# Mutations in a minibinder against rat ADP-ribosylation factor-like protein 11

The target is ADP-ribosylation factor-like protein 11 from Rattus norvegicus.

Target sequence: GSVNSRGHKAQVVMLGLDCAGKTTILYKLKGNRLVDTLPTVGFNVEPLEAPGHVSLTLWDIGGQTQLRATWKDYLEGIDLLVYVLDSTDEARLPEAVAELEEVLEDPNMAGVPFLVLANKQEAPDALPLLEIRNRLDLERFQDHCWELRACSALTGQGLQEARQSLLHLLRS

Starting binder sequence: SERNRRIKHRFMALMLVFALYSLYKETGGKPPEELKEEAIEKLKEKIKYAEPDITDEDIEDLADRAVKKLEEILAQ

Folding the sequences together gives this model.
């Protein structure tokens, strides 16, 4: 389980296929952004300070096909996974589900809580959250605490709830 | 803590892999070893901001690891 947030810095990794909107979500979750951190070269990191004296580092890792193999090298020691889906990209949803499954099967992910964000829900062609839930079949991951949230990085809808889910899961 | 420092260094090496890959694509495939110093220069301020007492030798070691990792990825 994750470390108590008082004075401890949680390590949170954000994964997802390319173009899922991870960078925009990272930006919107940043809250009091006192420091711009690393350049966007397919990889971003941001320290986050949240209510209740929670401190965490959020690692937005590039989802380009050639670099996905590096994901498994960086799973050791993380406290929470955030997995971002493009709700409008039905064609690649099986690929996104397969990549999430592969990450969760890694021994370093045993018992690590995860939050799935179904992004781009503002779009008229977005798959409804219930359909995404059915395709993900997350209930099979009984040894993890998890949540699934609809959101729009574009409009900001659902991001406050996503932040609350993230904080709740870090407590598990 | 030492755990958090090891995790931070692992992510710094990953940042260097991504910077090297970006430069590799930009240069039309220049060998990663030839791109190492430019990748370091692009990230050095951010790395030192995150760990102010990191040595140049530590940064070089992280970059060497990143070069080897990228070479492995490209060989596939």
């Amino acid at each position: 389980g994750s470390v108590n947030s008082r004075g401890h810095k949680a390590q949170v990794v954000m994964l997802g296929l390319d173009c899922a909107g991870k960078t925009t979500i990272l930006y919107k979750l940043k809250g009091n952004r006192l420091v711009d951190t690393l350049p966007t070269v397919g990889f971003n990191v941001e320290p986050l300070e949240a209510p209740g004296h929670v401190s965490l580092t959020l690692w937005d890792i590039g989802g380009q096909t050639q670099l996905r193999a590096t994901w498994k090298d960086y799973l050791e020691g993380i406290d929470l996974l955030v997995y971002v889906l493009d709700s409008t990209d039905e064609a690649r949803l099986p690929e996104a589900v397969a990549e999430l499954e592969e990450v969760l099967e890694d021994p370093n992910m045993a018992g690590v809580p995860f939050l799935v964000l179904a992004n781009k829900q503002e779009a008229p062609d977005a798959l409804p959250l219930l359909e995404i839930r059915n395709r993900l079949d997350l209930e099979r991951f009984q040894d993890h605490c998890w949540e699934l949230r609809a959101c729009s990085a574009l409009t900001g809808q659902g991001l406050q709830e996503a932040r609350q889910s993230l904080l709740h899961l870090l407590r598990s | 803590s030492e755990r958090n420092r090891r995790i931070k260094h692992r992510f710094m090496a990953l940042m260097l892999v991504f910077a090297l890959y970006s430069l590799y694509k930009e240069t039309g495939g220049k060998p990663p070893e030839e791109l190492k110093e430019e990748a370091i220069e692009k990230l050095k301020e951010k790395i030192k901001y995150a760990e102010p007492d990191i040595t140049d030798e530590d940064i070089e070691d992280l970059a060497d690891r990143a070069v080897k990792k990228l070479e492995e990825i490209l060989a596939q």

All structures and binding outcomes here are computational predictions, and none has been measured.

## L14F and M15F

Two residues in the binder's first helix become phenylalanine: Leu14, which touches target Ile61 and Tyr74, and Met15, which touches target Phe43. In predicted binding, this design matches the starting binder, which remains the baseline. Phe14 meets target Trp71 and Tyr74, and Phe15 meets Phe43, Trp59 and Ile61, but losses elsewhere may offset this aromatic packing.

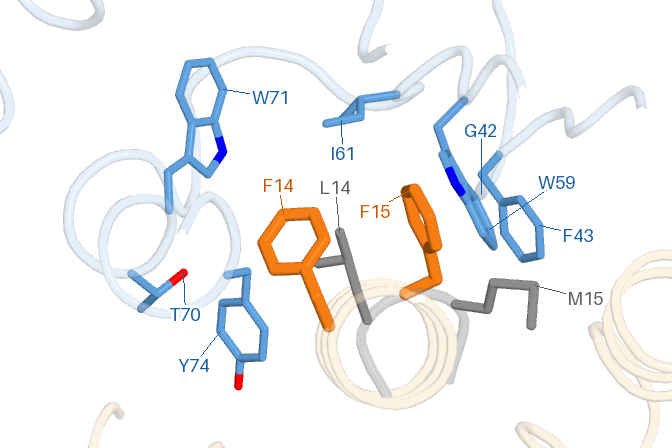
L14F and M15F near target Phe43, Trp59, Trp71 and Tyr74, with old side chains gray, new ones orange and target residues blue. Only one of the repeated predictions is pictured each time, with dashes for its possible hydrogen bonds; the description keeps to bonds found in a majority of the models.

## K69N

Lys69, in the binder's third helix, forms a salt bridge with target Asp73. After K69N, the binder is expected to bind as before. The shorter, neutral asparagine only grazes target Tyr74, suggesting that the bridge contributes little.

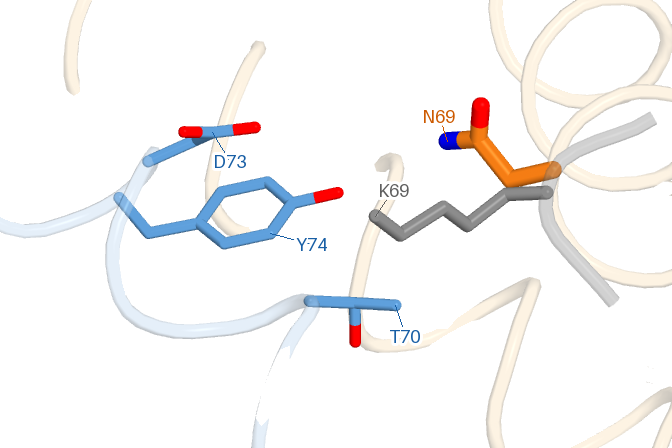
K69N beside target Thr70, Asp73 and Tyr74.

## F18Y and Y49Q

Binder Phe18 rests against target Phe43, Ile61, Gly62 and Leu67, while binder Tyr49, in the second helix, has no consistent partner. As modelled, F18Y with Y49Q leaves the binder holding the target slightly less tightly. The predicted complex is too uncertain to show why, and either mutation could be responsible.

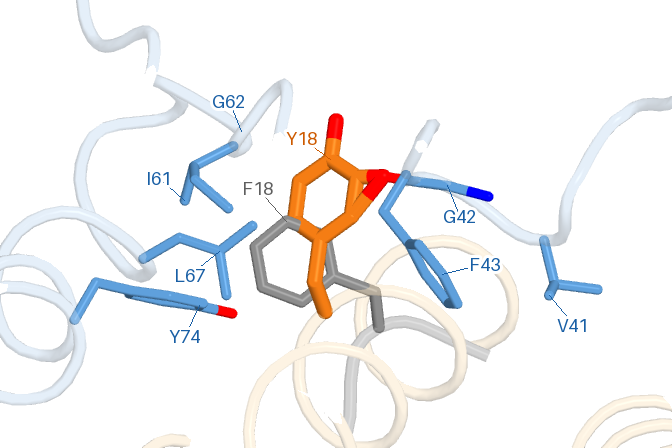
F18Y near target Phe43, Ile61, Gly62 and Leu67.

## K46T

Threonine replaces binder Lys46, a second-helix residue without stable target contacts. This design is predicted to underperform the baseline. Its placement is unreliable, so contacts offer no explanation, although β-branched threonine generally suits helices less well than lysine.

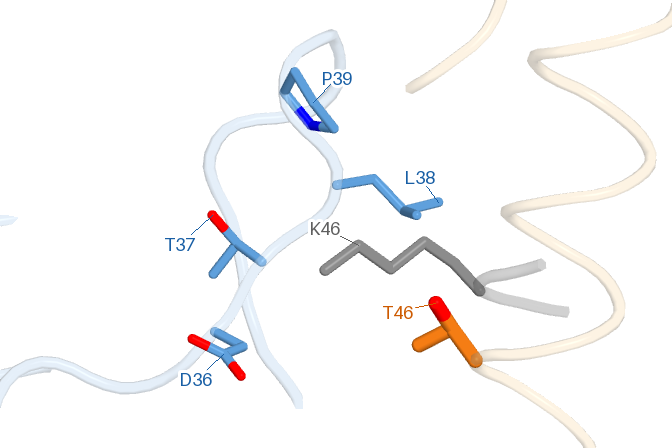
K46T with target Asp36, Thr37, Leu38 and Pro39.

## R10H and A19Y

Binder Arg10 lies against target Tyr74 and Glu76 and hydrogen-bonds to the Glu76 backbone, while binder Ala19 brushes target Val41. After R10H and A19Y, predicted binding is essentially unchanged. His10 keeps only Tyr74, and Tyr19 presses against Val41. The added packing may balance the lost polar contacts, including those of binder Arg3.

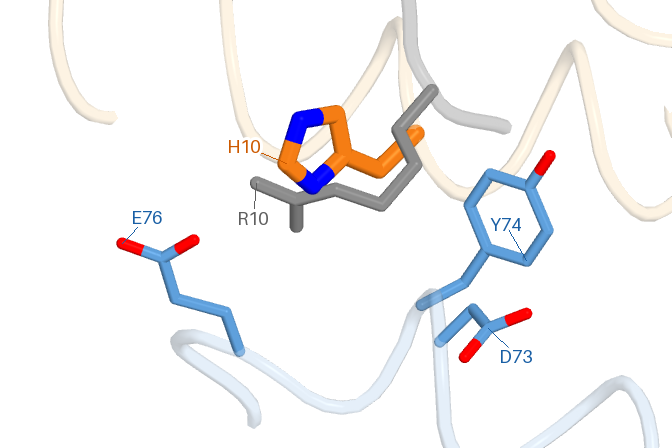
R10H beside target Asp73, Tyr74 and Glu76.

## Y49K

Binder Tyr49, which has no settled target contact, becomes lysine. The mutation is expected to leave binding just as tight. Lys49 forms a salt bridge with target Glu46, but an exposed charge pair may barely repay the cost of displacing water.

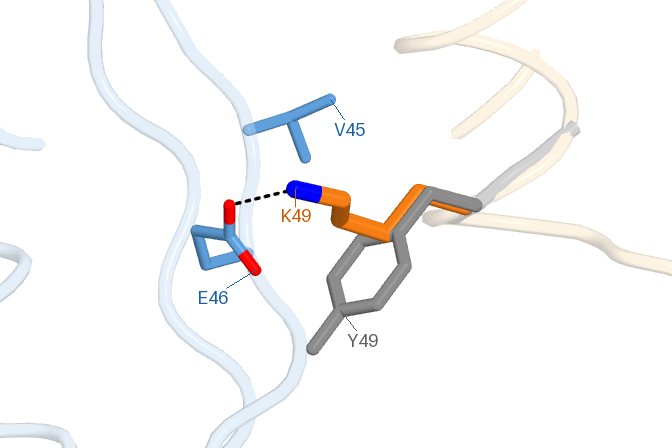
Y49K near target Val45 and Glu46, with the old binder superimposed on the new pose.

## R10I

Isoleucine replaces binder Arg10, the neighbor of target Tyr74 and Glu76. The design equals the baseline in computed binding. Its geometry is uncertain, but the tie hints that arginine is dispensable here.

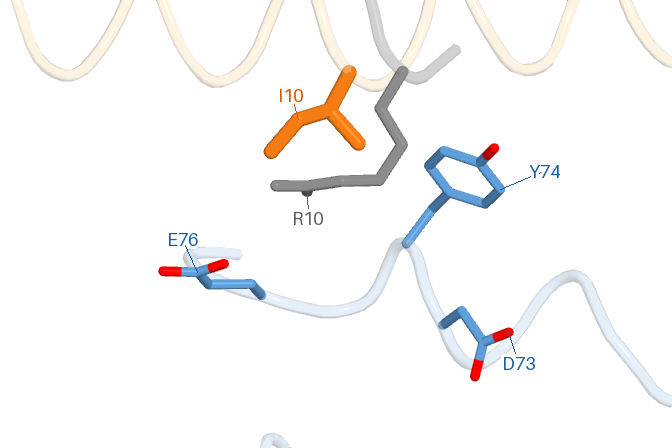
R10I with target Asp73, Tyr74 and Glu76.

## F18S and Y21V

Two binder rings are removed: Phe18, which sits by target Phe43, Ile61, Gly62 and Leu67, and Tyr21, which touches target Gln66 and Leu67. After F18S and Y21V, the binder is predicted to bind about as well. No dependable arrangement emerges, leaving this tolerance of smaller side chains unexplained.

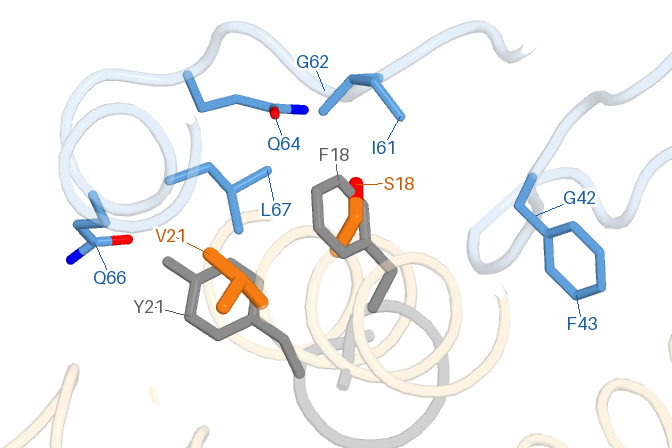
F18S and Y21V near target Phe43, Ile61, Gln66 and Leu67.

## F18Y and I73V

Binder Phe18, on that same nonpolar patch, becomes tyrosine, while binder Ile73, against target Thr70, becomes valine. The pair leaves computed affinity about where it was. Tyr18 retains the ring's contacts and hydrogen-bonds to the backbone of target Gly62, and Val73 touches target Gln66 and Thr70. The new bond may merely compensate for burying a hydroxyl.

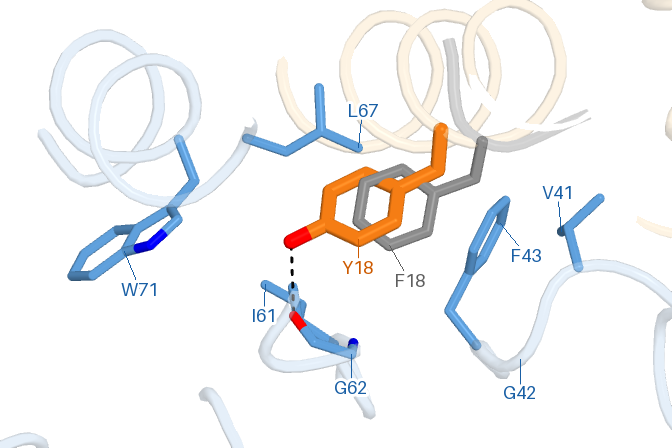
F18Y among target Phe43, Ile61, Gly62, Leu67 and Trp71.

## F18Y and T55S

F18Y again alters the ring facing target Phe43 and Ile61, while T55S changes a binder loop residue with no regular target contact. This design falls below the baseline in predicted binding. No trustworthy pose accounts for the drop. Since F18Y designs range from neutral to worse, the accompanying mutations may matter, but none is tested alone.

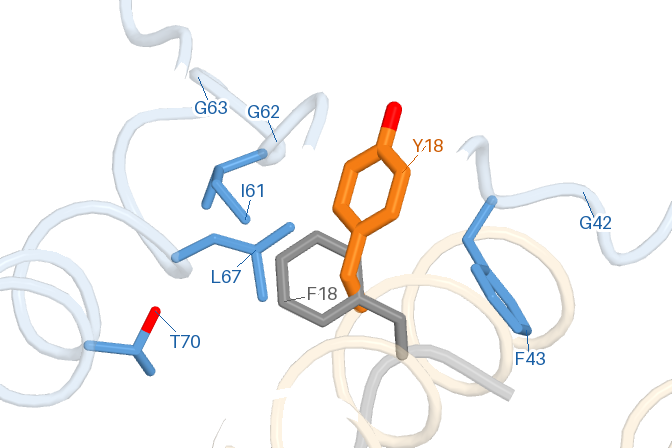
F18Y with target Phe43, Ile61, Gly62, Gly63 and Leu67.

## A13E and I47M

Neither Ala13, in the binder's first helix, nor Ile47, in its second, steadily touches the target. After A13E and I47M, the binder is predicted to bind tighter, and this design becomes the baseline. Glu13 lies against target Tyr74 and hydrogen-bonds to it, while binder Leu14 gains target Trp71. Met47 has no consistent partner in this model. A carboxylate suits a tyrosine hydroxyl, which could explain the gain, but the two mutations' effects cannot be separated.

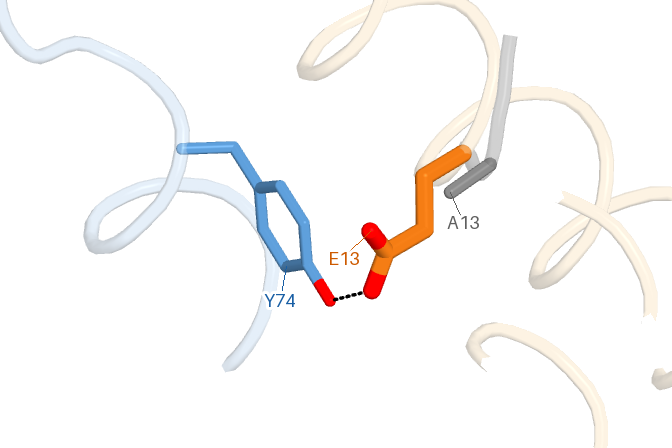
A13E beside target Tyr74.

## I7V

Binder Ile7 fits against target Gln11 and Gly77. As modelled, I7V leaves binding as tight as in the new baseline. Valine keeps both partners, so isoleucine's extra carbon seems unnecessary. The mutation is not carried forward.

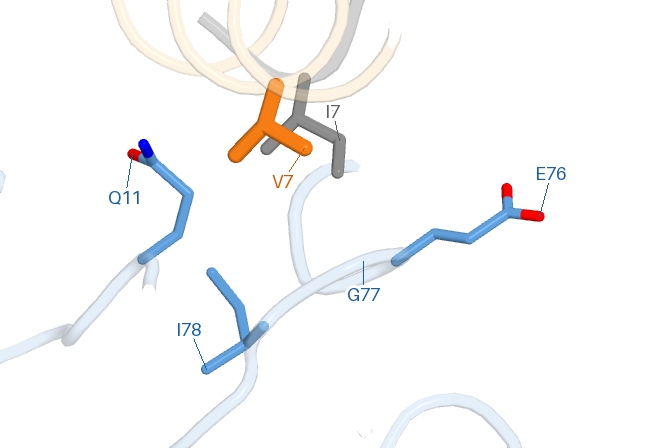
I7V near target Gln11 and Gly77.

## R10N

Asparagine replaces binder Arg10, which here touches target Tyr74 and bonds to the Glu76 backbone. The design is expected to bind on a par with the baseline. Asn10 scarcely reaches either residue, but binder Arg6 gains a salt bridge with Glu76. As with histidine and isoleucine, the position appears tolerant.

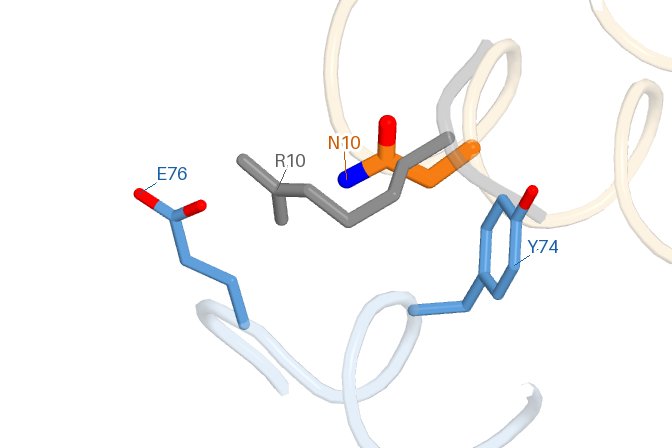
R10N beside target Tyr74 and Glu76.

## M15G

Binder Met15 leans on target Phe43 and Trp59. After M15G, the binder is predicted to bind far tighter, and the mutation joins the baseline. Gly15 only skims target Gly42 and Phe43, while binder Phe18 trades Phe43 for target Gly42, Gly62 and Gly63. Glycine usually destabilizes helices, but removing the side chain may let the binder settle closer to these target loops. That would fit the lack of gain from bulky Phe15, tried alongside L14F.

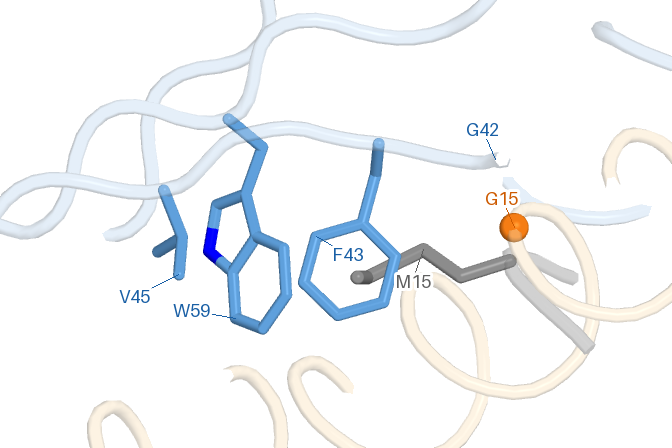
M15G near target Gly42, Phe43, Val45 and Trp59.

## K69R

Binder Lys69 now touches target Thr70 as well as pairing with Asp73. K69R leaves modelled binding equally tight, and lysine stays. Arginine preserves the salt bridge and hydrogen-bonds to Thr70. Together with K69N, this suggests that little depends on the position.

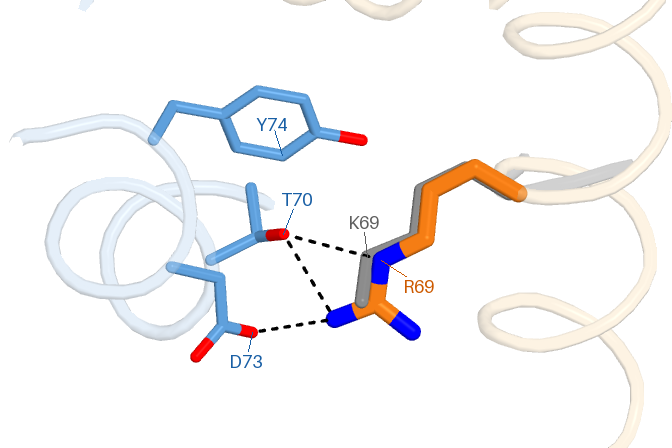
K69R beside target Thr70, Asp73 and Tyr74.

## F11L

Leucine replaces binder Phe11, which nestles among target Val13, Trp59, Ile61, Leu75 and Ile78. This design outperforms the baseline in predicted binding and replaces it. Leu11 retains just Val13 and Trp59, so contacts alone do not explain the improvement. A smaller hydrophobic side chain may fit with less strain, and leucine also favors helices.

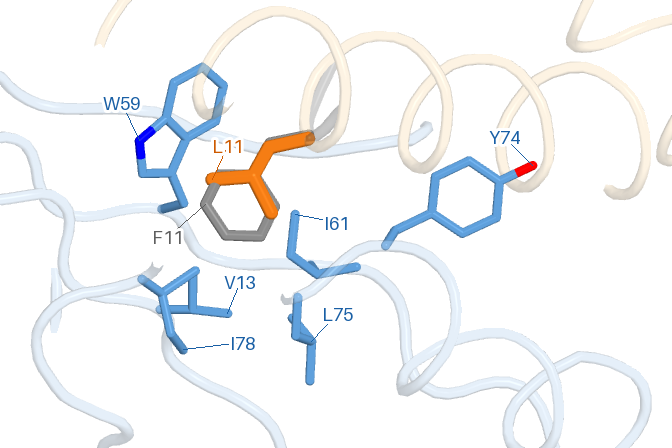
F11L among target Val13, Trp59, Ile61, Leu75 and Ile78.

## R3T and I7Q

Binder Arg3 forms a salt bridge with target Asp79 and bonds to the Gly77 backbone, while binder Ile7 touches target Gln11 and Gly77. After R3T and I7Q, the binder is expected to bind more loosely, so neither is kept. Thr3 has no lasting target contact, whereas Gln7 keeps isoleucine's partners and adds a hydrogen bond to the Gly77 backbone. Losing arginine's reach and charge is a plausible cause, although an earlier design loses the same Arg3 bonds without penalty, and the more polar Gln7 may contribute.

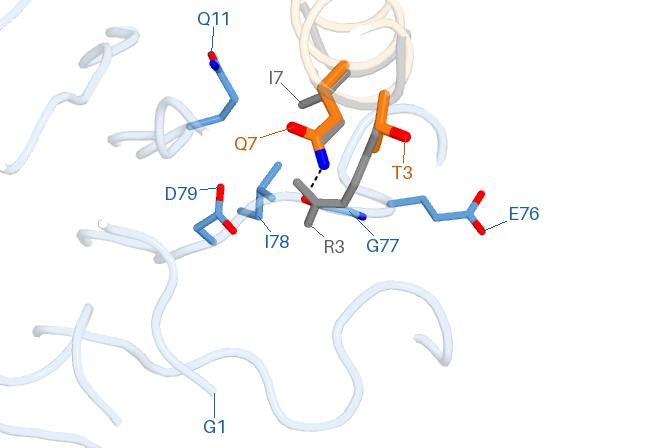
R3T and I7Q near target Gln11, Gly77 and Asp79.

## A13E, I47M, M15G and F11L together

The best design carries these four mutations. It is predicted to bind far better than the starting binder, and its interface is modelled with confidence.

Final binder sequence: SERNRRIKHRLMELGLVFALYSLYKETGGKPPEELKEEAIEKLKEKMKYAEPDITDEDIEDLADRAVKKLEEILAQ

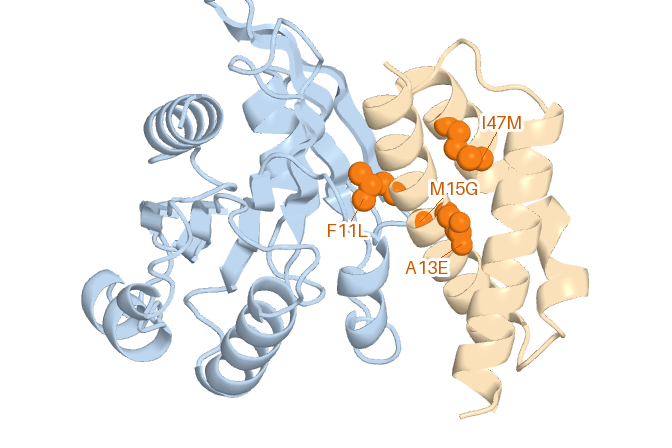
The final complex, with the target pale blue, the binder pale orange and side chains that differ from the start as orange spheres.

The predictions favor a first helix whose hydrophobic face is sized to fit the target. Binder Leu11 meets target Val13 and Trp59, and binder Leu14 meets Ile61, Trp71 and Tyr74. Further along, binder Phe18 and Tyr21 cover the target loop around Gly62 and Leu67. Less bulk is preferred at two positions, with leucine over phenylalanine at 11 and, most strongly, glycine over methionine at 15.

Polar contacts border this face, with positive binder Arg3 at target Asp79 and binder Glu13 accepting a hydrogen bond from target Tyr74. The binder's second helix also engages in the final model: Leu43, Lys46 and Met47 lie against target Phe43, and Lys46 hydrogen-bonds to target Asn44 and the nearby backbone.

Binder positions 10 and 69 appear permissive, and neither extra aromatic rings nor a salt bridge from position 49 brings a predicted gain. The predictions argue against restoring bulk at 15, placing threonine at 46 or combining R3T with I7Q, and they give no reason to add a hydroxyl to Phe18.